The binder covers a patch of a bacterial DUF695 domain-containing protein where a strand, a helix and their neighbouring loops lie together. This surface is rich in acidic side chains, with aromatic and aliphatic ones among them.

The target's sequence is: MAEDKEFRVVIPKEHYKILNFNTDGLPGVAVVNKSLAEFEPKEVFVWHCSVMLQCEKLIENGMPSREEVEILDKFGDFLDDKIKGDNKEKPNGLFLARITWNETRELIWRIFDPEIVNDFLTDLIEREDHTRNFDYRIDEDEDWKLTEWHLKKRE

The starting minibinder, 65 residues long, is: MVKVRLKLRKMKKGVAIDITVEDIDKGKKAFRSFHVKNKEEALKAALDWLREDKGLTDPPIEIEE

Computed backbone of the complex, before any changes:
């Protein structure tokens, strides 16, 4: 029997669903990668990373202007690239969701090695090399409980 | 045993505070960062988060600046 010393992660093709919502009288949009609902092995990505970006250029309902969206998208792509790392076959993270509401944009990943992400984000803050101000948190979430709202089936 | 470490960083605009929580008995960690106006707000945000999110009131805290 071959000894299974390494795991392989099959990264599912991304399948995004857009959810429009209204909270506290303000519109919001969530873009969720539904492919993660069936993802295995879950024990590889037990860390939950949430990065909350502060939007600057806003329209009346607290959503970002067209110009701001371009800035936020570019910064989000930069974060995603760094969090996932250079090895596409063994990424450090799986992008879960992007939620825009009330002057903020939240970006959420499931993470393999949280120290890599924490070191990156703290270094980014220290160097002030961030296009927009942000807060973040990284929590261990072995059961993927923090993903339930995003990944639940909607009919 | 819970270990809490806070690292304060003076920024061009405001203060960043990095929080590491390690629950040695459960083998769990959490990381949090706030970027706020000043040191007083940073410490308040950290202590509020520790109490409200992690259920920690007056944990032993190691502070680095």
């Amino acid at each position: 029997m071959a000894e299974d010393k390494e795991f392989r992660v099959v990264i599912p093709k991304e399948h995004y669903k857009i959810l429009n919502f209204n909270t506290d009288g303000l519109p919001g949009v969530a873009v969720v990668n539904k492919s993660l609902a069936e993802f295995e092995p879950k024990e590889v990505f037990v860390w939950h990373c949430s990065v909350m970006l502060q939007c600057e250029k806003l329209i009346e309902n607290g959503m970002p202007s067209r110009e701001e969206v371009e800035i936020l998208d570019k910064f989000g792509d930069f974060l995603d690239d760094k969090i996932k790392g250079d090895n596409k076959e063994k990424p450090n993270g799986l992008f879960l969701a992007r939620i825009t509401w009330n002057e903020t944009r939240e970006l959420i990943w499931r993470i393999f090695d949280p120290e890599i992400v924490n070191d990156f984000l703290t270094d980014l803050i220290e160097r002030e090399d961030h296009t927009r101000n942000f807060d973040y948190r990284i929590d261990e979430d072995e059961d993927w409980k923090l993903t339930e709202w995003h990944l639940k089936k909607r009919e | 045993m819970v270990k809490v470490r806070l690292k304060l960083r003076k920024m061009k605009k405001g203060v960043a505070i990095d929080i590491t929580v390690e629950d040695i008995d459960k083998g769990k960690k959490a990381f949090r960062s706030f970027h706020v106006k000043n040191k007083e707000e940073a410490l308040k945000a950290a202590l509020d988060w520790l109490r409200e999110d992690k259920g920690l009131t007056d944990p032993p805290i190691e502070i680095e600046e």

All structures here come from modelling, and each effect on binding is predicted from them rather than measured. Each step makes one or more swaps in the working design, the best binder so far. At first this is the starting sequence, which has no reliable placement on the target.

How does the M11->D/K12->G variant stack up against the working design on predicted binding? Roughly level. In this binder loop, an acid replaces a hydrophobic methionine and a flexible glycine replaces a positive lysine. Neither version settles into a dependable position, so there are no contacts to compare, and the starting sequence stays.

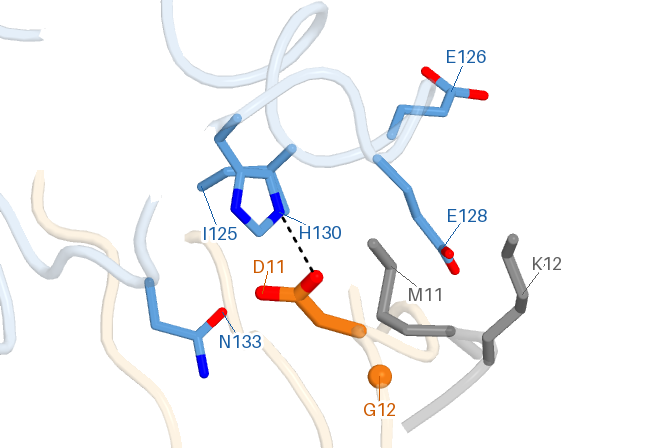
The M11->D/K12->G swaps are shown with old side chains in gray, new ones in orange and target residues, including I125, E128 and H130, in blue. Dashes in these pictures mark polar contacts in a single prediction; the text follows the consensus of the predictions, so the two can differ.

Is the interaction with the target likely to be reinforced by G27->P/A30->R? No, it is likely undermined, and the pair is dropped. Both swaps fall in the binder's third strand. Proline lacks a backbone NH and often disrupts strands, while arginine adds bulk and charge, but the placement remains uncertain and neither can be singled out.

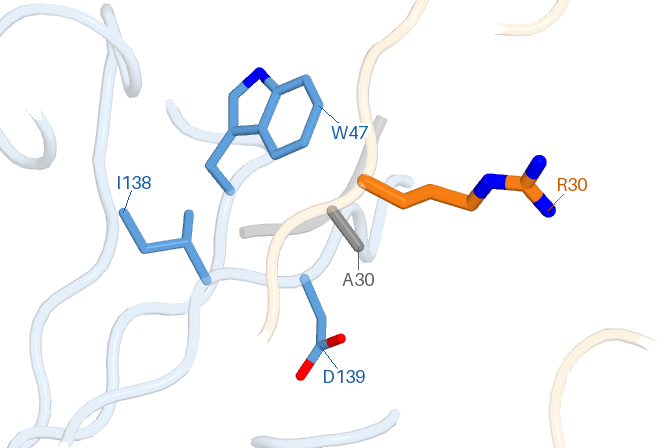
The A30->R swap is shown with target W47, I138 and D139.

Can the R9->Q/K12->R variant out-bind the working design? No, it is predicted to tie. Contacts do emerge where none could be assigned before. Q9, in the binder's first strand, rests against target E126 and hydrogen bonds to its backbone. In the loop, R12 lies against target E128, forming a salt bridge and a backbone hydrogen bond. These plausible contacts bring no clear advantage, so neither swap is kept.

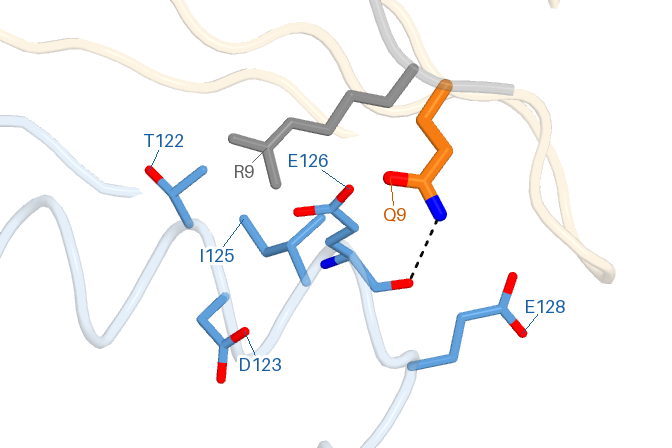
The R9->Q swap is shown with target T122, D123, I125, E126 and E128.

How does K12->L compare with the working design on predicted binding? It falls behind, and lysine stays. Leucine puts an uncharged, greasy side chain in the binder loop, which may suit an acidic surface poorly. Charge is unlikely to be the whole explanation, since the variant with glycine here tied, and there is no trustworthy geometry to consult.

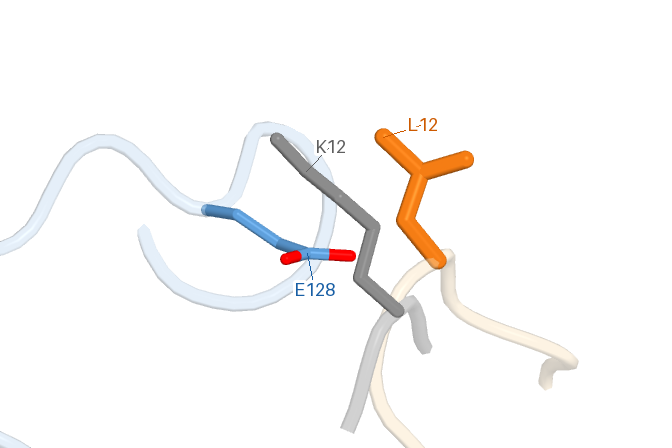
The K12->L swap is shown with target E128.

Is E52->D likely to reinforce the interaction? No, it is likely left as is. The swap shortens an acidic side chain in the binder's helix by one carbon while preserving its charge. The binder's position is unresolved both before and after, and E52 is retained.

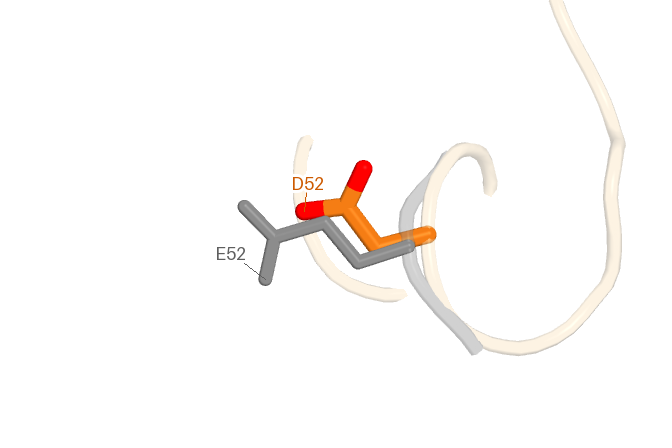
The E52->D swap is shown with no target residue near enough to draw.

Can the K54->A variant out-bind the working design? No, it is predicted to fall short, so K54 remains. Alanine removes a long, positive side chain from the binder's helix. Reduced attraction to the acidic target is a reasonable guess, although neither version is placed firmly enough to reveal a lost contact.

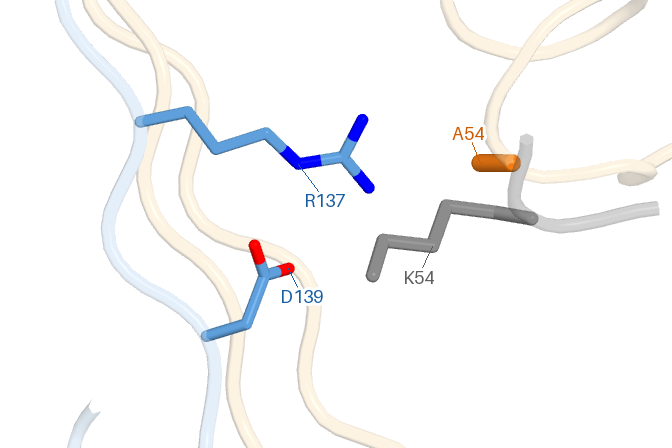
The K54->A swap is shown with target R137 and D139.

Where does M11->Q stand against the working design on predicted binding? Far ahead of it. The binder, previously without a settled position, now has a defined one. Its loop residue Q11 hydrogen bonds to the backbone of target I125 and sits against target E128. Glutamine has about the reach of methionine but ends in an amide that can donate hydrogen bonds, which probably helps anchor the loop. This variant becomes the working design.

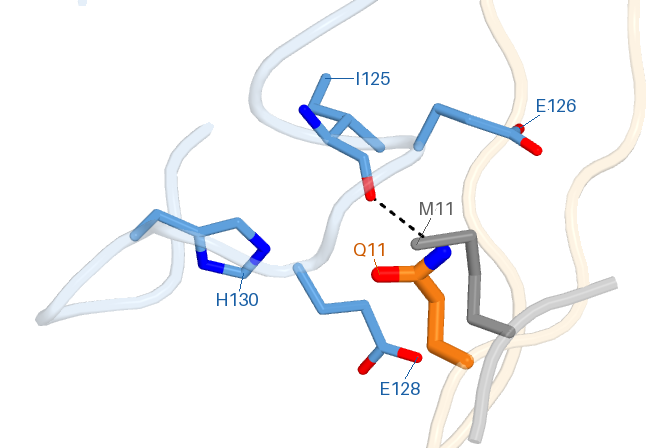
The M11->Q swap is shown with target I125, E126, E128 and H130.

Is the interaction likely to be strengthened by S33->F? No, it is predicted to be badly undermined. S33, in the binder's third strand, lies against target Y136, pairs with it backbone to backbone and also hydrogen bonds to that backbone through its hydroxyl. With phenylalanine, the binder loses its defined placement. A bulky ring may keep the strands from approaching closely, and serine stays.

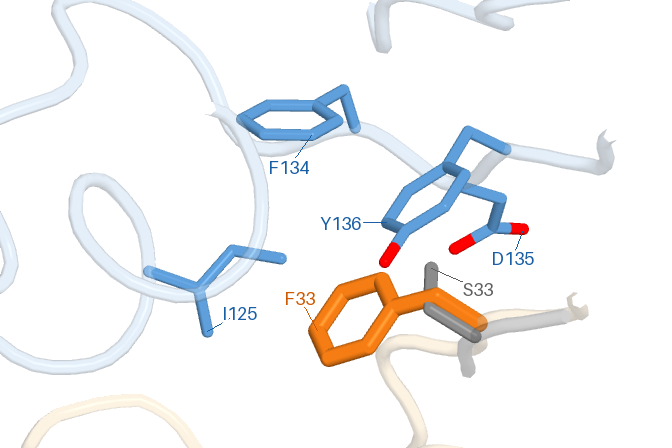
The S33->F swap is shown with target I125, F134, D135 and Y136.

Can D53->W bind better than the working design? No, it is predicted to fall far short and is discarded. D53, on the binder's helix, forms a salt bridge with target R137, though it also sits near the like charge of target D139. Tryptophan gives up the bridge and only grazes D139. Binder K54 loses its own bridge to D139, along with an unfavorable approach to R137, and binder S33 loses its hydroxyl bond to target Y136. The lost pairings apparently outweigh the relief from repulsion.

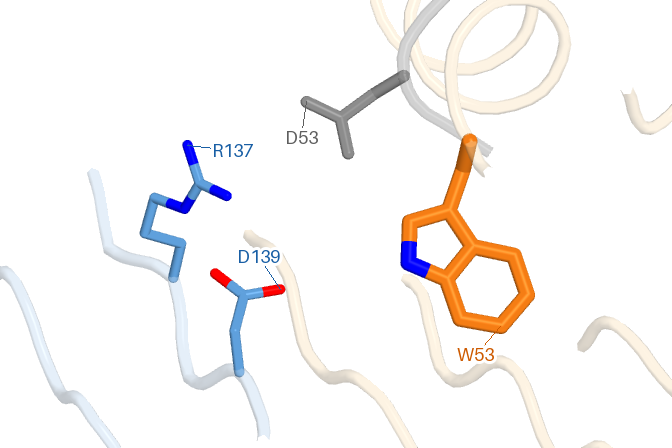
The D53->W swap is shown with target R137 and D139.

How does S33->F/W49->D stack up on predicted binding? Far behind the working design, which stays unchanged. Binder S33 pairs with target Y136, while W49 on the binder's helix only brushes target R137. After the swaps, no reliable arrangement remains. An aspartate might in principle attract R137, but it does not rescue a variant carrying F33, which is already very damaging alone.

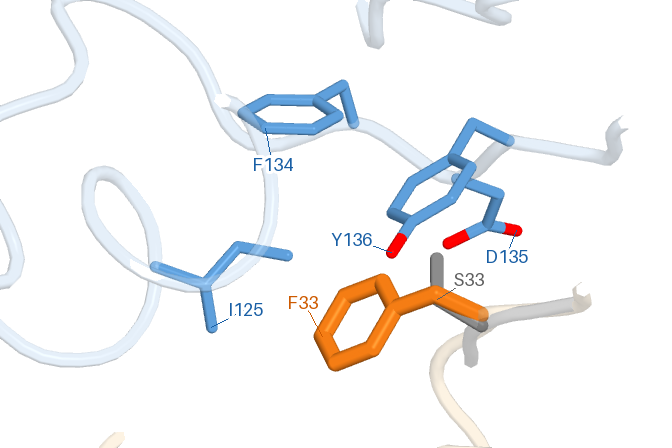
The S33->F swap from this pair is shown with target I125, F134, D135 and Y136.

Is Q11->K/K12->E likely to reinforce the interaction? No, it is likely to weaken it greatly, and the pair is set aside. Binder K11 preserves glutamine's contacts with target I125 and E128 and adds a hydrogen bond to target H130. At position 12, however, packing and a backbone hydrogen bond with E128 give way to two acids close together. Binder F34 and H35 gain contacts with target D135, but R32 and S33 lose hydrogen bonds to target Y136, and D18 leaves target T122. Repulsion at E12 is a plausible cause, though it is not tested alone.

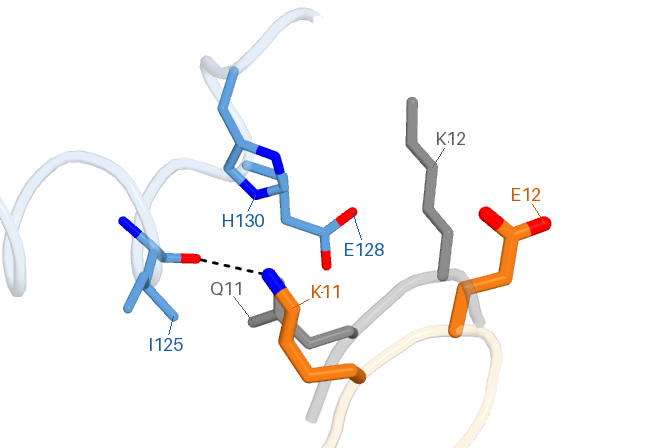
The Q11->K/K12->E swaps are shown with target I125, E128 and H130.

Can the R32->E/F34->K variant out-bind the working design? No, it falls far short in the prediction and is not kept. The charges look attractive on this binder strand, with E32 against target R137 and K34 against target D135, which F34 hardly reaches. Yet neither forms a salt bridge, and the hydrogen bond from R32 to the backbone of target Y136 disappears. So do the hydroxyl bond of binder S33 and the packing of binder D18 and H35 against target T122 and N133, respectively. Opposite charges seem to be poor compensation for these losses.

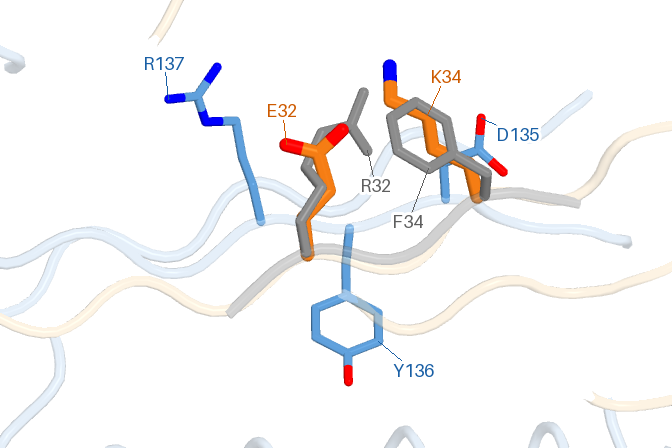
The R32->E/F34->K swaps are shown with target D135, Y136 and R137.

How does Q11->M/S33->R compare with the working design on predicted binding? It is far behind and is rejected. Methionine removes the loop amide that bonds to target I125, and arginine puts a long side chain where serine fits against target Y136. The binder can no longer be placed with confidence. Because the starting sequence with M11 has the same problem, arginine's share of the loss is unknown.

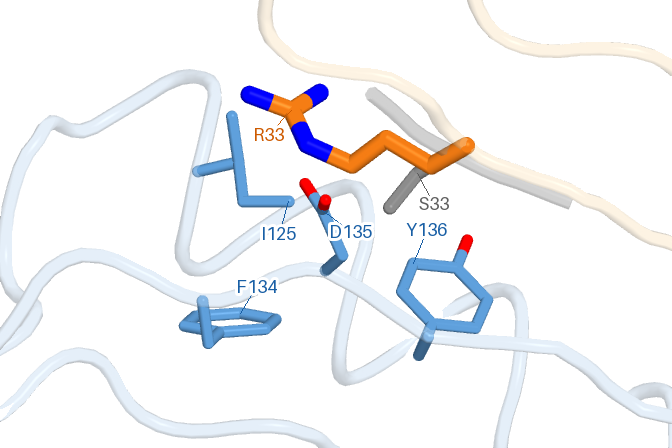
The S33->R swap is shown with target I125, F134, D135 and Y136.

Is the interaction likely to be reinforced by K28->R/W49->Y? Yes, it likely is, and both swaps enter the working design. In the binder's third strand, R28 keeps lysine's salt bridge to target E140 and adds packing, perhaps through its broader, flat tip. On the helix, Y49 skims target R137, as tryptophan does, and also D139. Binder Q11 and H35 gain hydrogen bonds to target H130 and N133, respectively, while S33 loses its hydroxyl bond, which is evidently dispensable here. The gain cannot be assigned to either swap alone.

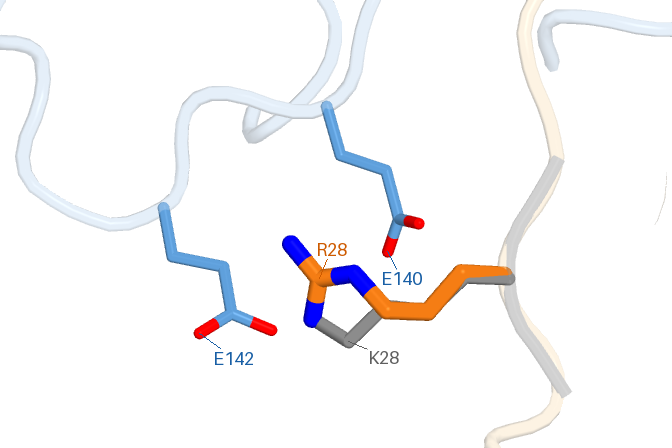
The K28->R swap is shown with target E140 and E142.

Can the R5->K/F31->W variant out-bind the working design? Yes, it is predicted to, and both swaps carry forward. Position 5, in the binder's first strand, makes no lasting target contact with either side chain. In the third strand, F31 nestles against target P114, N118 and I138 and pairs with the backbone of I138. Tryptophan keeps all of this and also reaches target W47 and E115, although binder D18 loses touch with target T122. The larger ring probably covers this patch better, but K5 may contribute indirectly.

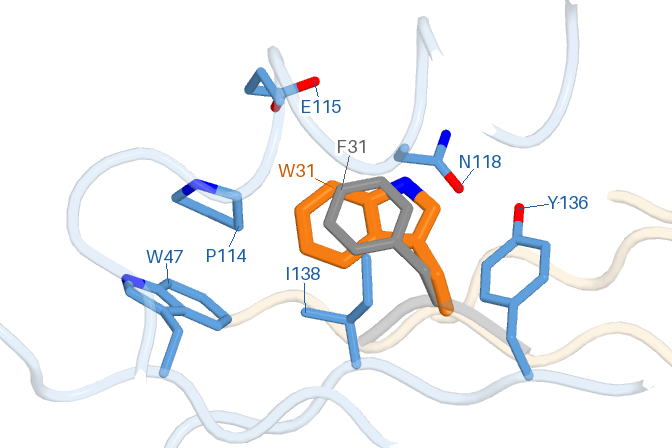
The F31->W swap is shown with target residues including W47, P114, E115, N118 and I138.

How does Q11->M stack up against the working design on predicted binding? Behind it, so glutamine stays. Methionine in the binder loop lies against target I125 and E128, but the hydrogen bonds to the I125 backbone and target H130 are gone, as is the one from binder H35 to target N133. The binder stays in place this time, yet packing alone seems unable to replace the amide's polar contacts.

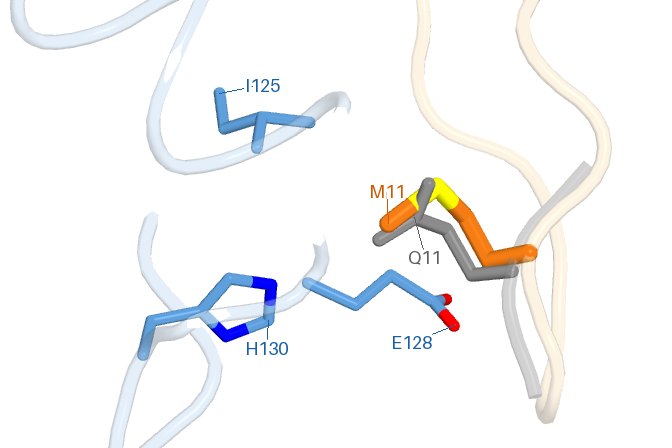
The Q11->M swap is shown with target I125, E128 and H130.

Is W31->F/R32->K likely to reinforce the interaction? No, it is likely undermined, and neither swap is adopted. The smaller ring retains most contacts of binder position 31 but no longer reaches target W47. K32 remains beside the like charge of target R137 without arginine's hydrogen bond to the backbone of target Y136. Binder K29 and F34 gain packing against target W47 and D135, respectively, and H35 trades target N133 for the backbone of F134. These adjustments apparently do not offset the losses, and either swap could be responsible.

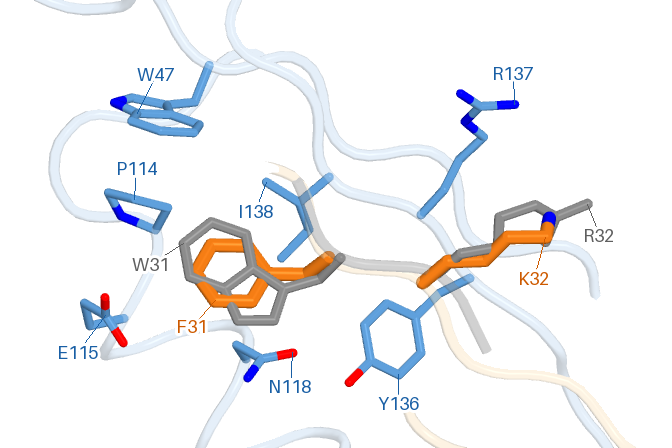
The W31->F/R32->K swaps are shown with target residues including W47, P114, Y136, R137 and I138.

The best design overall carries R5->K/M11->Q/K28->R/F31->W/W49->Y. It has a confidently modelled interface and is predicted to bind far better than the start.

Its sequence is: MVKVKLKLRKQKKGVAIDITVEDIDKGRKAWRSFHVKNKEEALKAALDYLREDKGLTDPPIEIEE

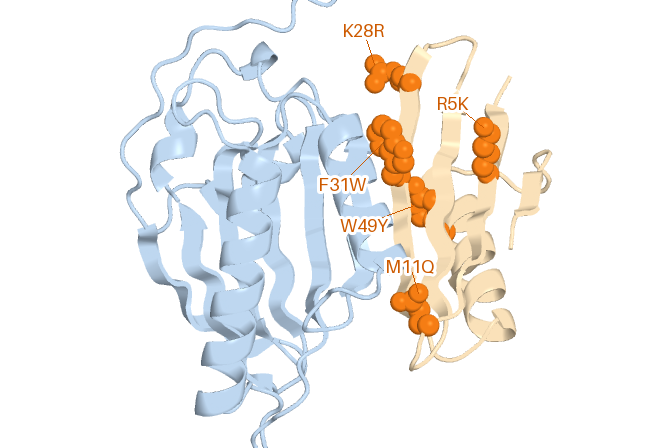
The whole complex is shown with the target in pale blue, the binder in pale orange and the side chains that differ from the start as orange spheres.

For this target, the predictions favor a binder strand that pairs with the target's backbone, through binder position 31 at I138 and position 33 at Y136. Along that strand, they favor a large aromatic at 31 spanning target W47, P114 and I138, an arginine at 32 that reaches the Y136 backbone, and a small residue such as serine at 33. The evidence at 31 and 32 comes only from paired swaps. In the binder loop, the clearest preference is for a hydrogen-bonding glutamine at 11, directed at target I125 and H130, with lysine at 12 beside target E128.

Around this core, the favored design forms salt bridges from binder R9, R28, K29 and K54 to target E126, E140, E115 and D139, respectively, and from binder D53 to target R137, while binder H35 hydrogen bonds to target N133. The predictions argue against bulk at 33, tryptophan in place of the acid at 53, hydrophobic side chains at 11 or 12, and probably an acid at 12. They also discourage giving up hydrogen bonds to the target's backbone merely to bring opposite charges close together.